Antibody recognition of a clostridial ACT domain-containing protein

The target was an ACT domain-containing protein from Clostridia: MAIKQLTVFIQNKKGSVASVTEILSKNNVNLRALSIAETQDFGILRIVVNDNQTAEKVLTENGYLIKNIDIVGVKIGDEPGQLTSALNVLDYAGINVEYLYAFMARTEKHAYVVLRVEENEEAECVLTNAGFKLITQADVDKL

The starting binder was an antibody Fv: VH: QVQLVESGGGVVQPGGSLRLSCAASGFTFSRANMHWVRQVPGKGLEWVAIINDGGGIKYYADSVQGRFTISRDNSKKTLFLRMNSLRAEDTAVYYCAKFDYKSLTILYWGQGTLVTVSS VL: DIQMTQSPSTLSASVGDRVTITCRASQGVGSYLAWYQQKPGKAPKLLIYKASTLQSGVPSRFSGSGSGTEFTLTITSLQPEDFATYYCQQSYNITTFGQGTKVEIK

Here is the predicted structure of the unmutated complex.
């Protein structure tokens, strides 16, 4: 059960990320997780939000190019090595993790991460059969 | 060749305790996620518990939560199930089982060990 | 938990018959469903994984189909060794089994 990532293409210049987050804040969209990557030509802002519909609408209205993709969300326990264990079982199954990033919010006992893989259902199956709990879009909305 | 051999089954009174063992060979035990699955004679299969490769993640079926403890000793290639506060409904054949990363399901099972809870 | 419901619970058939067993999940499981055969006194044997992929060494008269919530195991020409109990299992999250289908001699 994948969750939604918005991929926002931004210019590599001062204030670009802040402008995106300001638009989301003004429209009551909560930012649950983010990551930025840069290419030679532009920046890629990856975000997970509580209201994808509103976020896509307001960012498009403000001239941003948006791409929706599905990503895998996983609940990581507080004990040492649990993230490593998740990555190891994916490796044992031959699943490449293209990138990952963490949610800003966590509980005292748990952290949440998202993973980009080629085949979401395969990765989900591997993780759940290793005892990890997955995150639904409903879970994202409630954080 | 993957082999799983359960032991430690027997007859026990209600409220009693038992510890099951599963000796593993033919694969890298320390990389494997391991399960216990049980079957009441003449009835269906019921998943009982999982432990991940390092032992840091453990989950239990609701029917055994708080009474059973799954554990492992990777140096001895052995999986364990400690069963406390046993009830008549815990009477079953208990299988040690290994998840297979290619089929993405349980492929390898032991022969099972019988636990009988009766007064 | 994802509930798995098999039908029928018992099926009487003759050698050579085509038999069909269905499995229904309470939630979508994609293609992550396995079929097992179990004979008395033996551990379950994997027949089919990922809904439709035949496990190595399993005869081609066995086939599986379906996705999401509805799945089918078919034996196209029942053989004497196929009289057994069959279980479906979802492996999308923590493993749950169907209650089983016993295939008996008519």
């Amino acid at each position: 059960m994948a969750i939604k990532q918005l991929t926002v293409f931004i210019q590599n210049k001062k204030g670009s990320v802040a402008s995106v987050t300001e638009i989301l804040s003004k429209n009551n969209v909560n930012l649950r997780a983010l990551s930025i990557a840069e290419t030679q030509d532009f920046g890629i802002l990856r975000i997970v939000v509580n209201d994808n519909q509103t976020a896509e609408k307001v960012l498009t209205e403000n001239g941003y190019l948006i791409k929706n993709i599905d990503i895998v969300g996983v609940k990581i326990g507080d004990e040492p090595g649990q993230l490593t264990s998740a990555l190891n079982v994916l490796d044992y199954a031959g699943i490449n993790v293209e990138y990952l990033y963490a949610f800003m919010a966590r509980t005292e006992k748990h952290a949440y991460v998202v993973l980009r893989v080629e085949e979401n259902e395969e990765a989900e199956c591997v993780l759940t059969n290793a005892g990890f709990k997955l995150i639904t879009q409903a879970d994202v909305d409630k954080l | 060749q993957v082999q799983l051999v359960e032991s430690g089954g027997g007859v026990v009174q209600p409220g009693g305790s038992l510890r099951l063992s599963c000796a593993a060979s033919g694969f890298t035990f320390s990389r494997a996620n391991m399960h216990w699955v049980r079957q009441v004679p003449g009835k269906g299969l019921e998943w009982v518990a999982i432990i991940n490769d390092g032992g840091g993640i453990k989950y239990y079926a609701d029917s055994v939560q708080g009474r059973f403890t799954i554990s492992r000793d990777n140096s001895k290639k052995t999986l364990f199930l400690r069963m406390n506060s046993l009830r008549a409904e815990d009477t079953a054949v208990y299988y040690c089982a290994k998840f297979d990363y290619k089929s993405l399901t349980i492929l390898y099972w032991g022969q099972g060990t019988l636990v009988t809870v009766s007064s | 938990d994802i509930q798995m419901t098999q039908s029928p619970s018992t099926l009487s058939a003759s050698v050579g018959d085509r038999v069909t067993i269905t499995c229904r999940a309470s939630q979508g499981v994609g293609s992550y469903l396995a079929w097992y055969q179990q004979k008395p006194g033996k551990a379950p044997k994997l027949l089919i994984y990922k809904a439709s992929t035949l496990q190595s060494g399993v005869p081609s008269r066995f086939s599986g189909s379906g996705s999401g919530t509805e799945f089918t195991l078919t034996i196209t020409s029942l053989q004497p060794e196929d009289f057994a109990t069959y279980y479906c299992q979802q492996s999308y999250n923590i493993t749950t089994f169907g209650q089983g289908t016993k295939v008996e001699i008519k």

The site comprised two helical stretches of the target, Q82 to A93 and E121 to A130, together with G131 to L134 and the loop residues M1 and E79. Antibody residues are marked HC (heavy chain) or LC (light chain) and numbered sequentially along each chain. All structures and changes in binding were computational predictions, not measurements. Each design was made from, and compared with, the best so far, called the template.

The first design made HC G56N in CDR-H2, where the glycine grazed target E79 and Q82. It scored level with the template and was set aside. The asparagine only brushed target E79 to Q82 and S85, while HC N52 and HC D53 lost their hydrogen bonds to target S85.

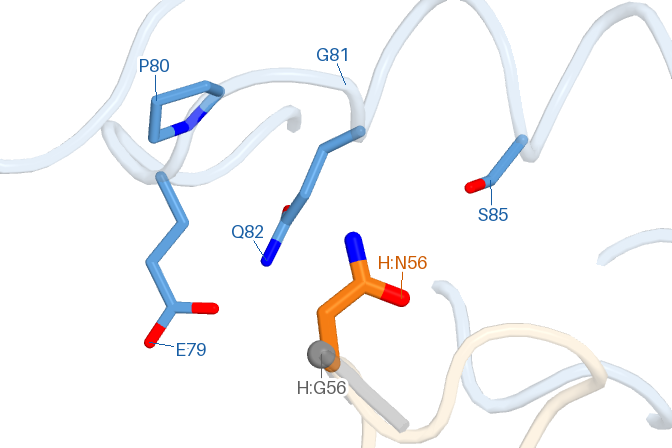
HC G56N beside target E79 to Q82 and S85, with the old residue in gray, the new one in orange and the target in blue. Throughout, dashed lines are the polar contacts of just the one model drawn; the text follows the consensus of the predictions, so the two can differ.

LC I94G removed a CDR-L3 side chain that hardly reached target T128. The design was predicted to bind more tightly and became the template. The glycine backbone hydrogen-bonded to target T128, suggesting that a small, flexible residue let the loop settle against the helix.

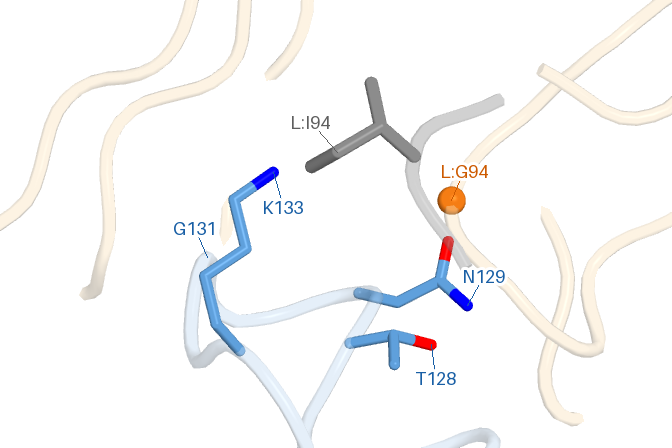
LC I94G near target T128, N129, G131 and K133.

HC D53H replaced a CDR-H2 aspartate that sat beside target S85 and skimmed target V89 and Y92. Predicted binding was about the same, and the aspartate stayed. The histidine packed against all three and hydrogen-bonded to the serine. Losses elsewhere may have offset this: HC I50 left target A130, and LC G94 and LC T95 lost hydrogen bonds to target T128 and N129, respectively.

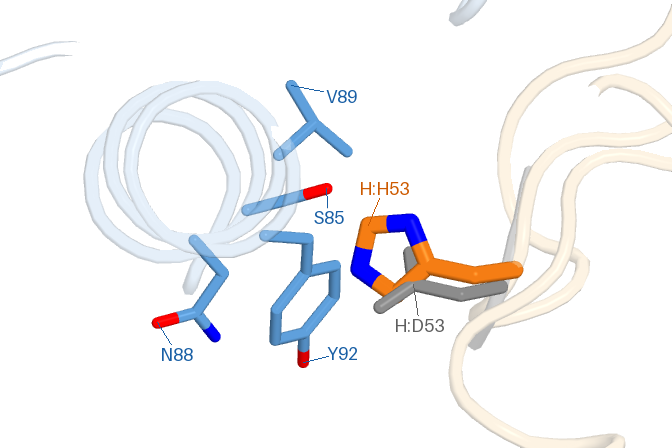
HC D53H with target S85, N88, V89 and Y92.

In CDR-L1, LC Y32L exchanged a tyrosine that lay against target E121, E122 and C125 and hydrogen-bonded to the E122 backbone. The mutation was predicted to boost binding and was carried forward. Leucine kept only the contacts with target E121 and C125, and HC L104 lost that cysteine. However, HC N33, HC F99 and HC Y101 gained packing against target N129, C125 and V126, respectively. The smaller side chain perhaps allowed the heavy chain to sit closer.

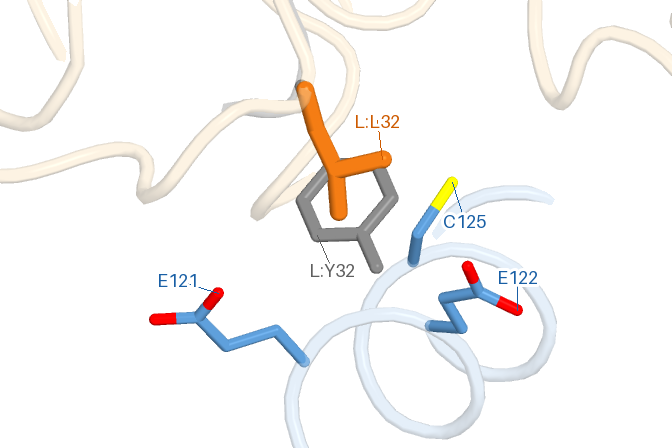
LC Y32L facing target E121, E122 and C125.

The next design combined HC N33D, HC Y59K and HC F99L, one in each heavy-chain CDR. The asparagine had touched target N129 and A130 and hydrogen-bonded to the N129 backbone, the tyrosine had met target G131 and K133, and the phenylalanine had covered target C125 and N129. The design scored far below the template and was dropped. No reliable bound arrangement emerged, and the effects of the three mutations could not be separated.

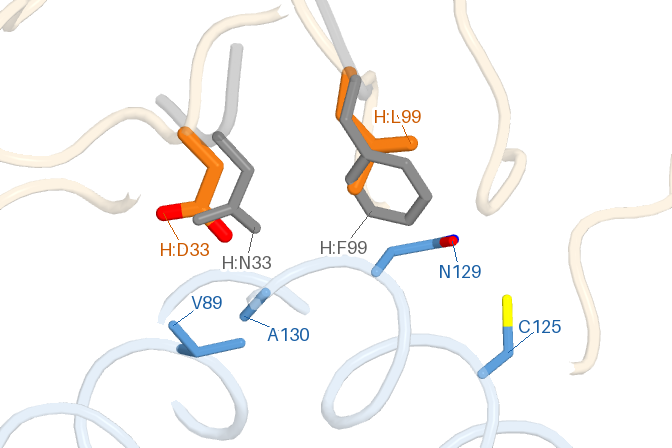
HC N33D and HC F99L with target V89, C125, N129 and A130.

HC Y101F took the hydroxyl from a CDR-H3 ring resting on target V89, Y92, A93 and V126. This gave a poorer predicted binder, so tyrosine was retained. Phenylalanine touched the same residues, although HC N33 no longer packed against target N129. The hydroxyl seemed to matter for a reason the contacts did not reveal.

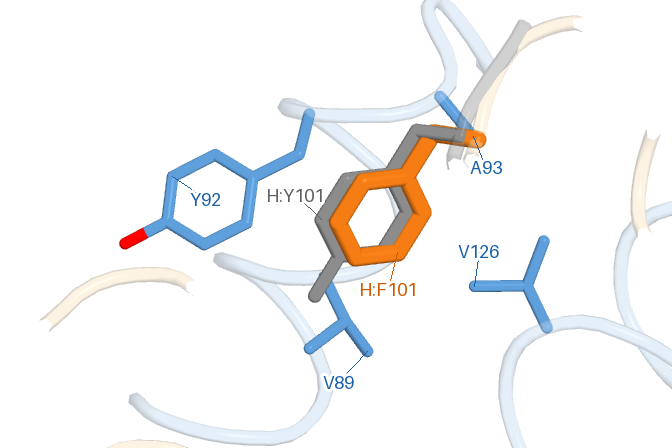
HC Y101F against target V89, Y92, A93 and V126.

HC D53Y in CDR-H2 was then joined with HC Y101S and HC L104D in CDR-H3. The aspartate had hydrogen-bonded to target S85, the tyrosine had covered the patch around target V89, and the leucine had leaned on target E122. The design was predicted to bind far more weakly and was discarded. It could not be placed on the target with confidence. Loss of aromatic packing and a new negative charge beside a glutamate were plausible causes, though neither was tested alone.

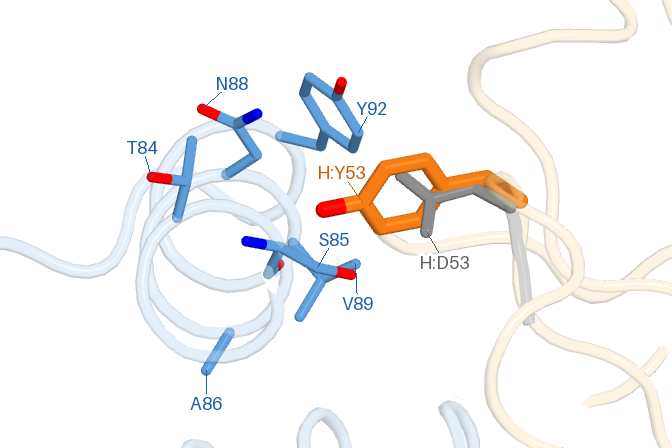
HC D53Y laid onto the template's pose, near target S85, N88, V89 and Y92.

HC F99I changed only the CDR-H3 phenylalanine lying over target C125 and N129. It was predicted to diminish binding sharply, and the template stood. With no dependable complex, new contacts could not be assigned. A branched aliphatic side chain probably could not replace the flat ring, which would also fit the earlier design containing HC F99L.

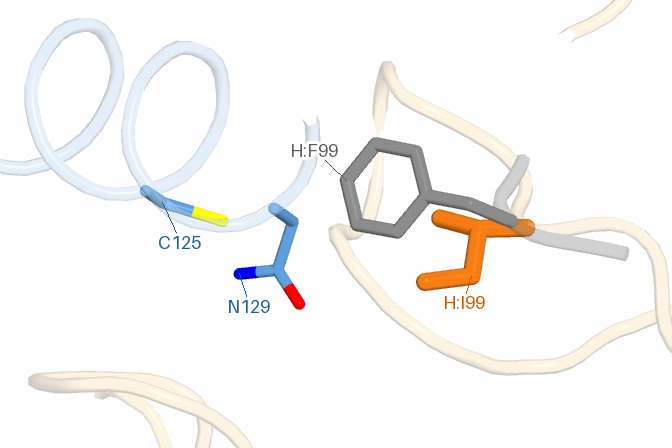
HC F99I laid onto the template's pose, beside target C125 and N129.

LC G94P altered the CDR-L3 glycine, whose backbone by now hydrogen-bonded to both target T128 and N129. The design scored below the template and was not kept. Proline made no lasting contact, and HC Y59 gained a hydrogen bond to target K133 while leaving target G131. Proline's rigid backbone, which lacks an amide hydrogen, likely suited this turn poorly.

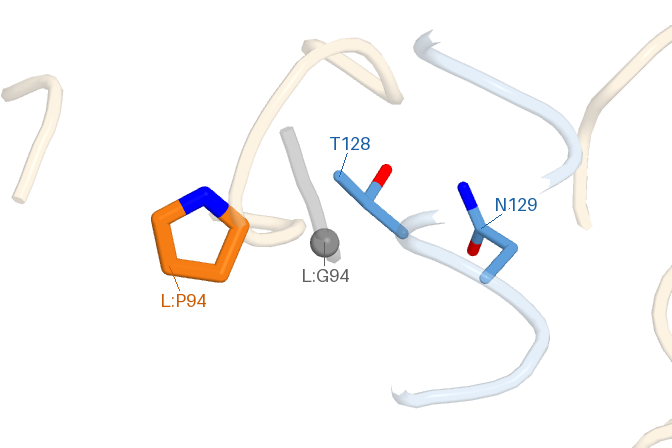
LC G94P with target T128 and N129.

LC G94I restored the starting residue in place of the same hydrogen-bonded glycine. It was predicted to bind more weakly, so glycine remained. Isoleucine merely grazed target T128 and N129, and renewed packing of HC L104 against target C125 apparently did not make up for the lost bonds.

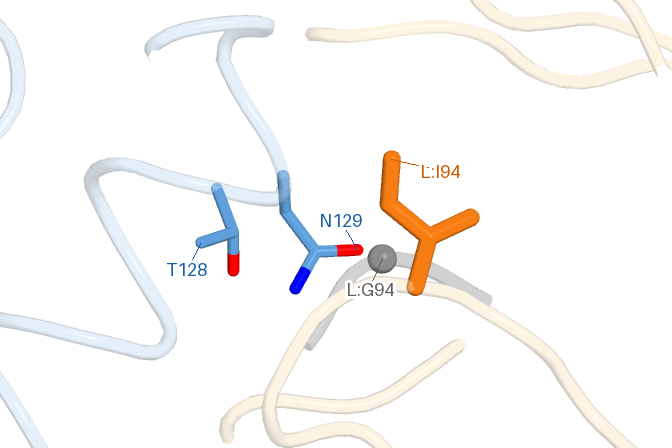
LC G94I with target T128 and N129.

LC G30R put a long, positive side chain in CDR-L1, where glycine had scarcely met target E121. The result was a poorer predicted binder and was set aside. Arginine did pack against the glutamate, but no hydrogen bond appeared despite their opposite charges. The contacts left the decline unexplained.

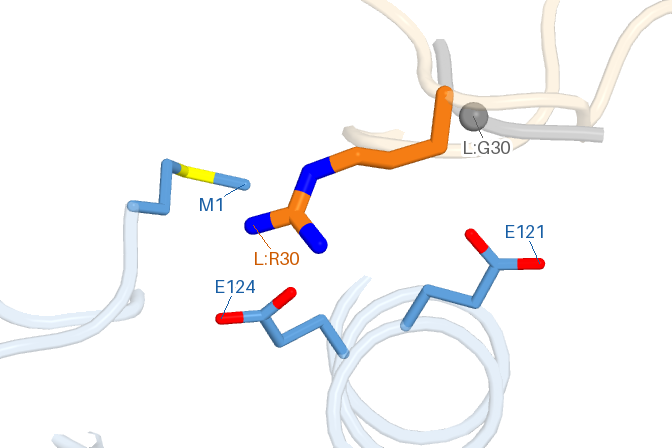
LC G30R near target M1, E121 and E124.

Another design paired HC R31K in CDR-H1 with LC G30S. The arginine had rested against target Y92, and the glycine had lain at the fringe of target E121. The pair scored above the template and replaced it. Lysine kept the tyrosine contact, and serine packed against the glutamate. HC D53 gained a hydrogen bond to target Y92, and HC Y59 traded its contact with target G131 for a hydrogen bond to target K133. These polar contacts may have helped, but neither mutation could be credited alone.

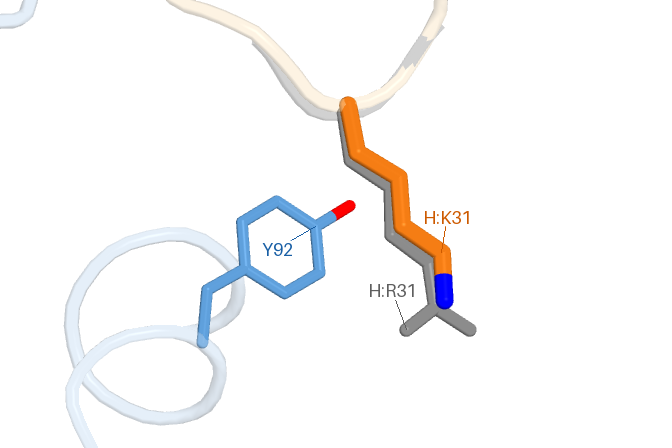
HC R31K beside target Y92.

LC S91H enlarged a CDR-L3 serine whose backbone hydrogen-bonded to target N129. The mutation was predicted to diminish binding greatly and was rejected. Histidine lost that bond and only skimmed target C125 and T128. HC N33 also lost its hold on target N129, and HC I57 left target Q82, although LC S30 gained a hydrogen bond to target E121. The ring probably crowded the center of the interface.

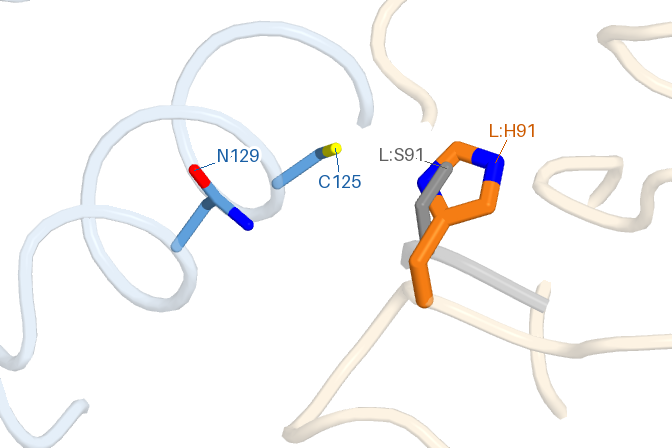
LC S91H with target C125 and N129.

LC G94V placed a small branched side chain on the glycine bonded to target T128 and N129. This design scored below the template, which was retained. Valine preserved both backbone bonds and added packing against the threonine, so those bonds alone could not explain the preference for glycine. Backbone freedom was a likelier reason, since valine, isoleucine and proline all restrict it.

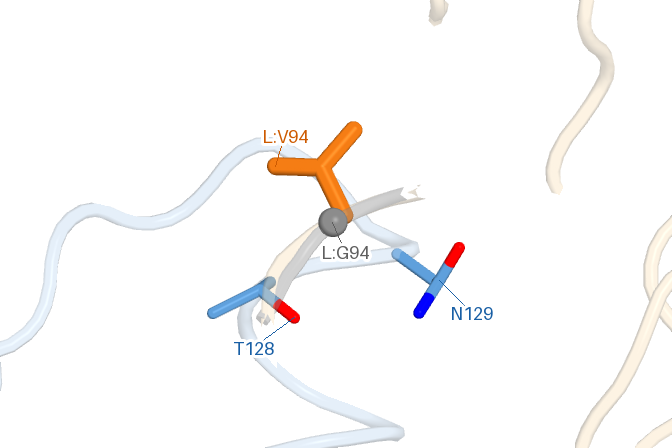
LC G94V with target T128 and N129.

HC G54D added a carboxylate at a CDR-H2 position with no persistent target contact. Predicted binding was essentially unchanged, and the mutation was not adopted. The aspartate only brushed target S85, while HC D53 gained packing against target Y92. The position seemed peripheral.

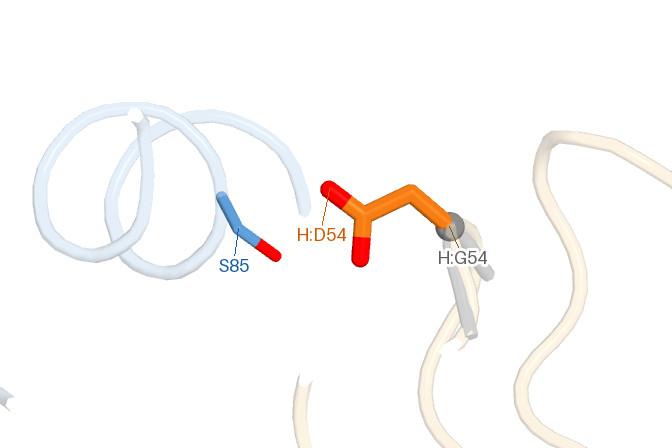
HC G54D near target S85.

HC N33D, HC I57V and LC N93I were introduced together, in CDR-H1, CDR-H2 and CDR-L3. HC N33 had engaged target N129 and A130, HC I57 had lain against target Q82, G131 and F132, and LC N93 had touched target M1. The design was predicted to bind more tightly and became the template. Aspartate kept only target A130, valine kept all of its predecessor's partners, and the new isoleucine packed against target T128. HC H35 now met target N129, HC D53 packed against target Y92, and the HC G56 backbone hydrogen-bonded to target Q82, while HC N52 lost its bond to target S85. No single mutation could claim the gain, but HC N33D was evidently tolerated in this setting.

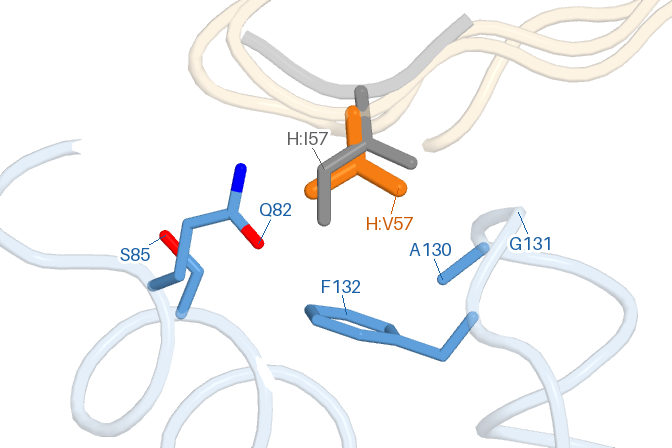
HC I57V among target Q82, S85, A130, G131 and F132.

That design was the best overall and scored far above the starting antibody. It carried HC R31K, N33D and I57V with LC G30S, Y32L, N93I and I94G.

Its sequence was: VH: QVQLVESGGGVVQPGGSLRLSCAASGFTFSKADMHWVRQVPGKGLEWVAIINDGGGVKYYADSVQGRFTISRDNSKKTLFLRMNSLRAEDTAVYYCAKFDYKSLTILYWGQGTLVTVSS VL: DIQMTQSPSTLSASVGDRVTITCRASQGVSSLLAWYQQKPGKAPKLLIYKASTLQSGVPSRFSGSGSGTEFTLTITSLQPEDFATYYCQQSYIGTTFGQGTKVEIK

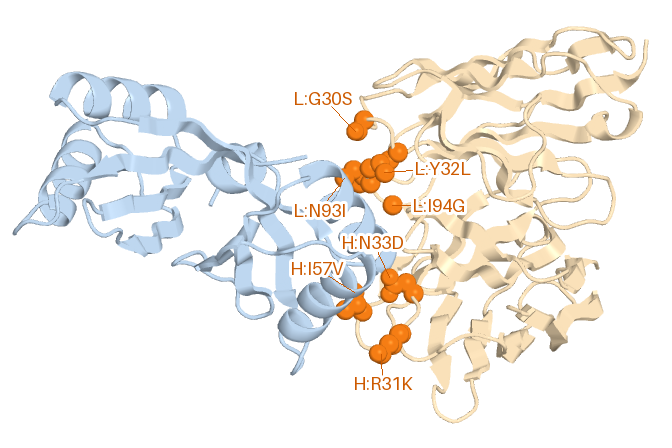
The whole final complex, with the target in pale blue, the antibody in pale orange and side chains that differ from the start as orange spheres.

The predictions favored a binder centered on target C125, T128 and N129. This called for an aromatic ring at HC 99, a small serine at LC 91 and glycine at LC 94, with the CDR-L3 backbone and LC T95 supplying hydrogen bonds and LC Y92 bonding to target M1 and E124. Beside target E121, leucine was preferred to tyrosine at LC 32, and serine was accommodated at LC 30. Target Y92 was met by tyrosine at HC 101, lysine at HC 31 and aspartate at HC 53, while an aliphatic residue at HC 57 and tyrosine at HC 59 covered target G131 to K133.

The changes to avoid, by the same predictions, were loss of the HC 99 ring or the HC 101 hydroxyl, bulk at LC 91, branched or rigid residues at LC 94, and arginine at LC 30. Added contact at a mutated position often brought no predicted gain, and the fit of the neighboring loops appeared to matter more.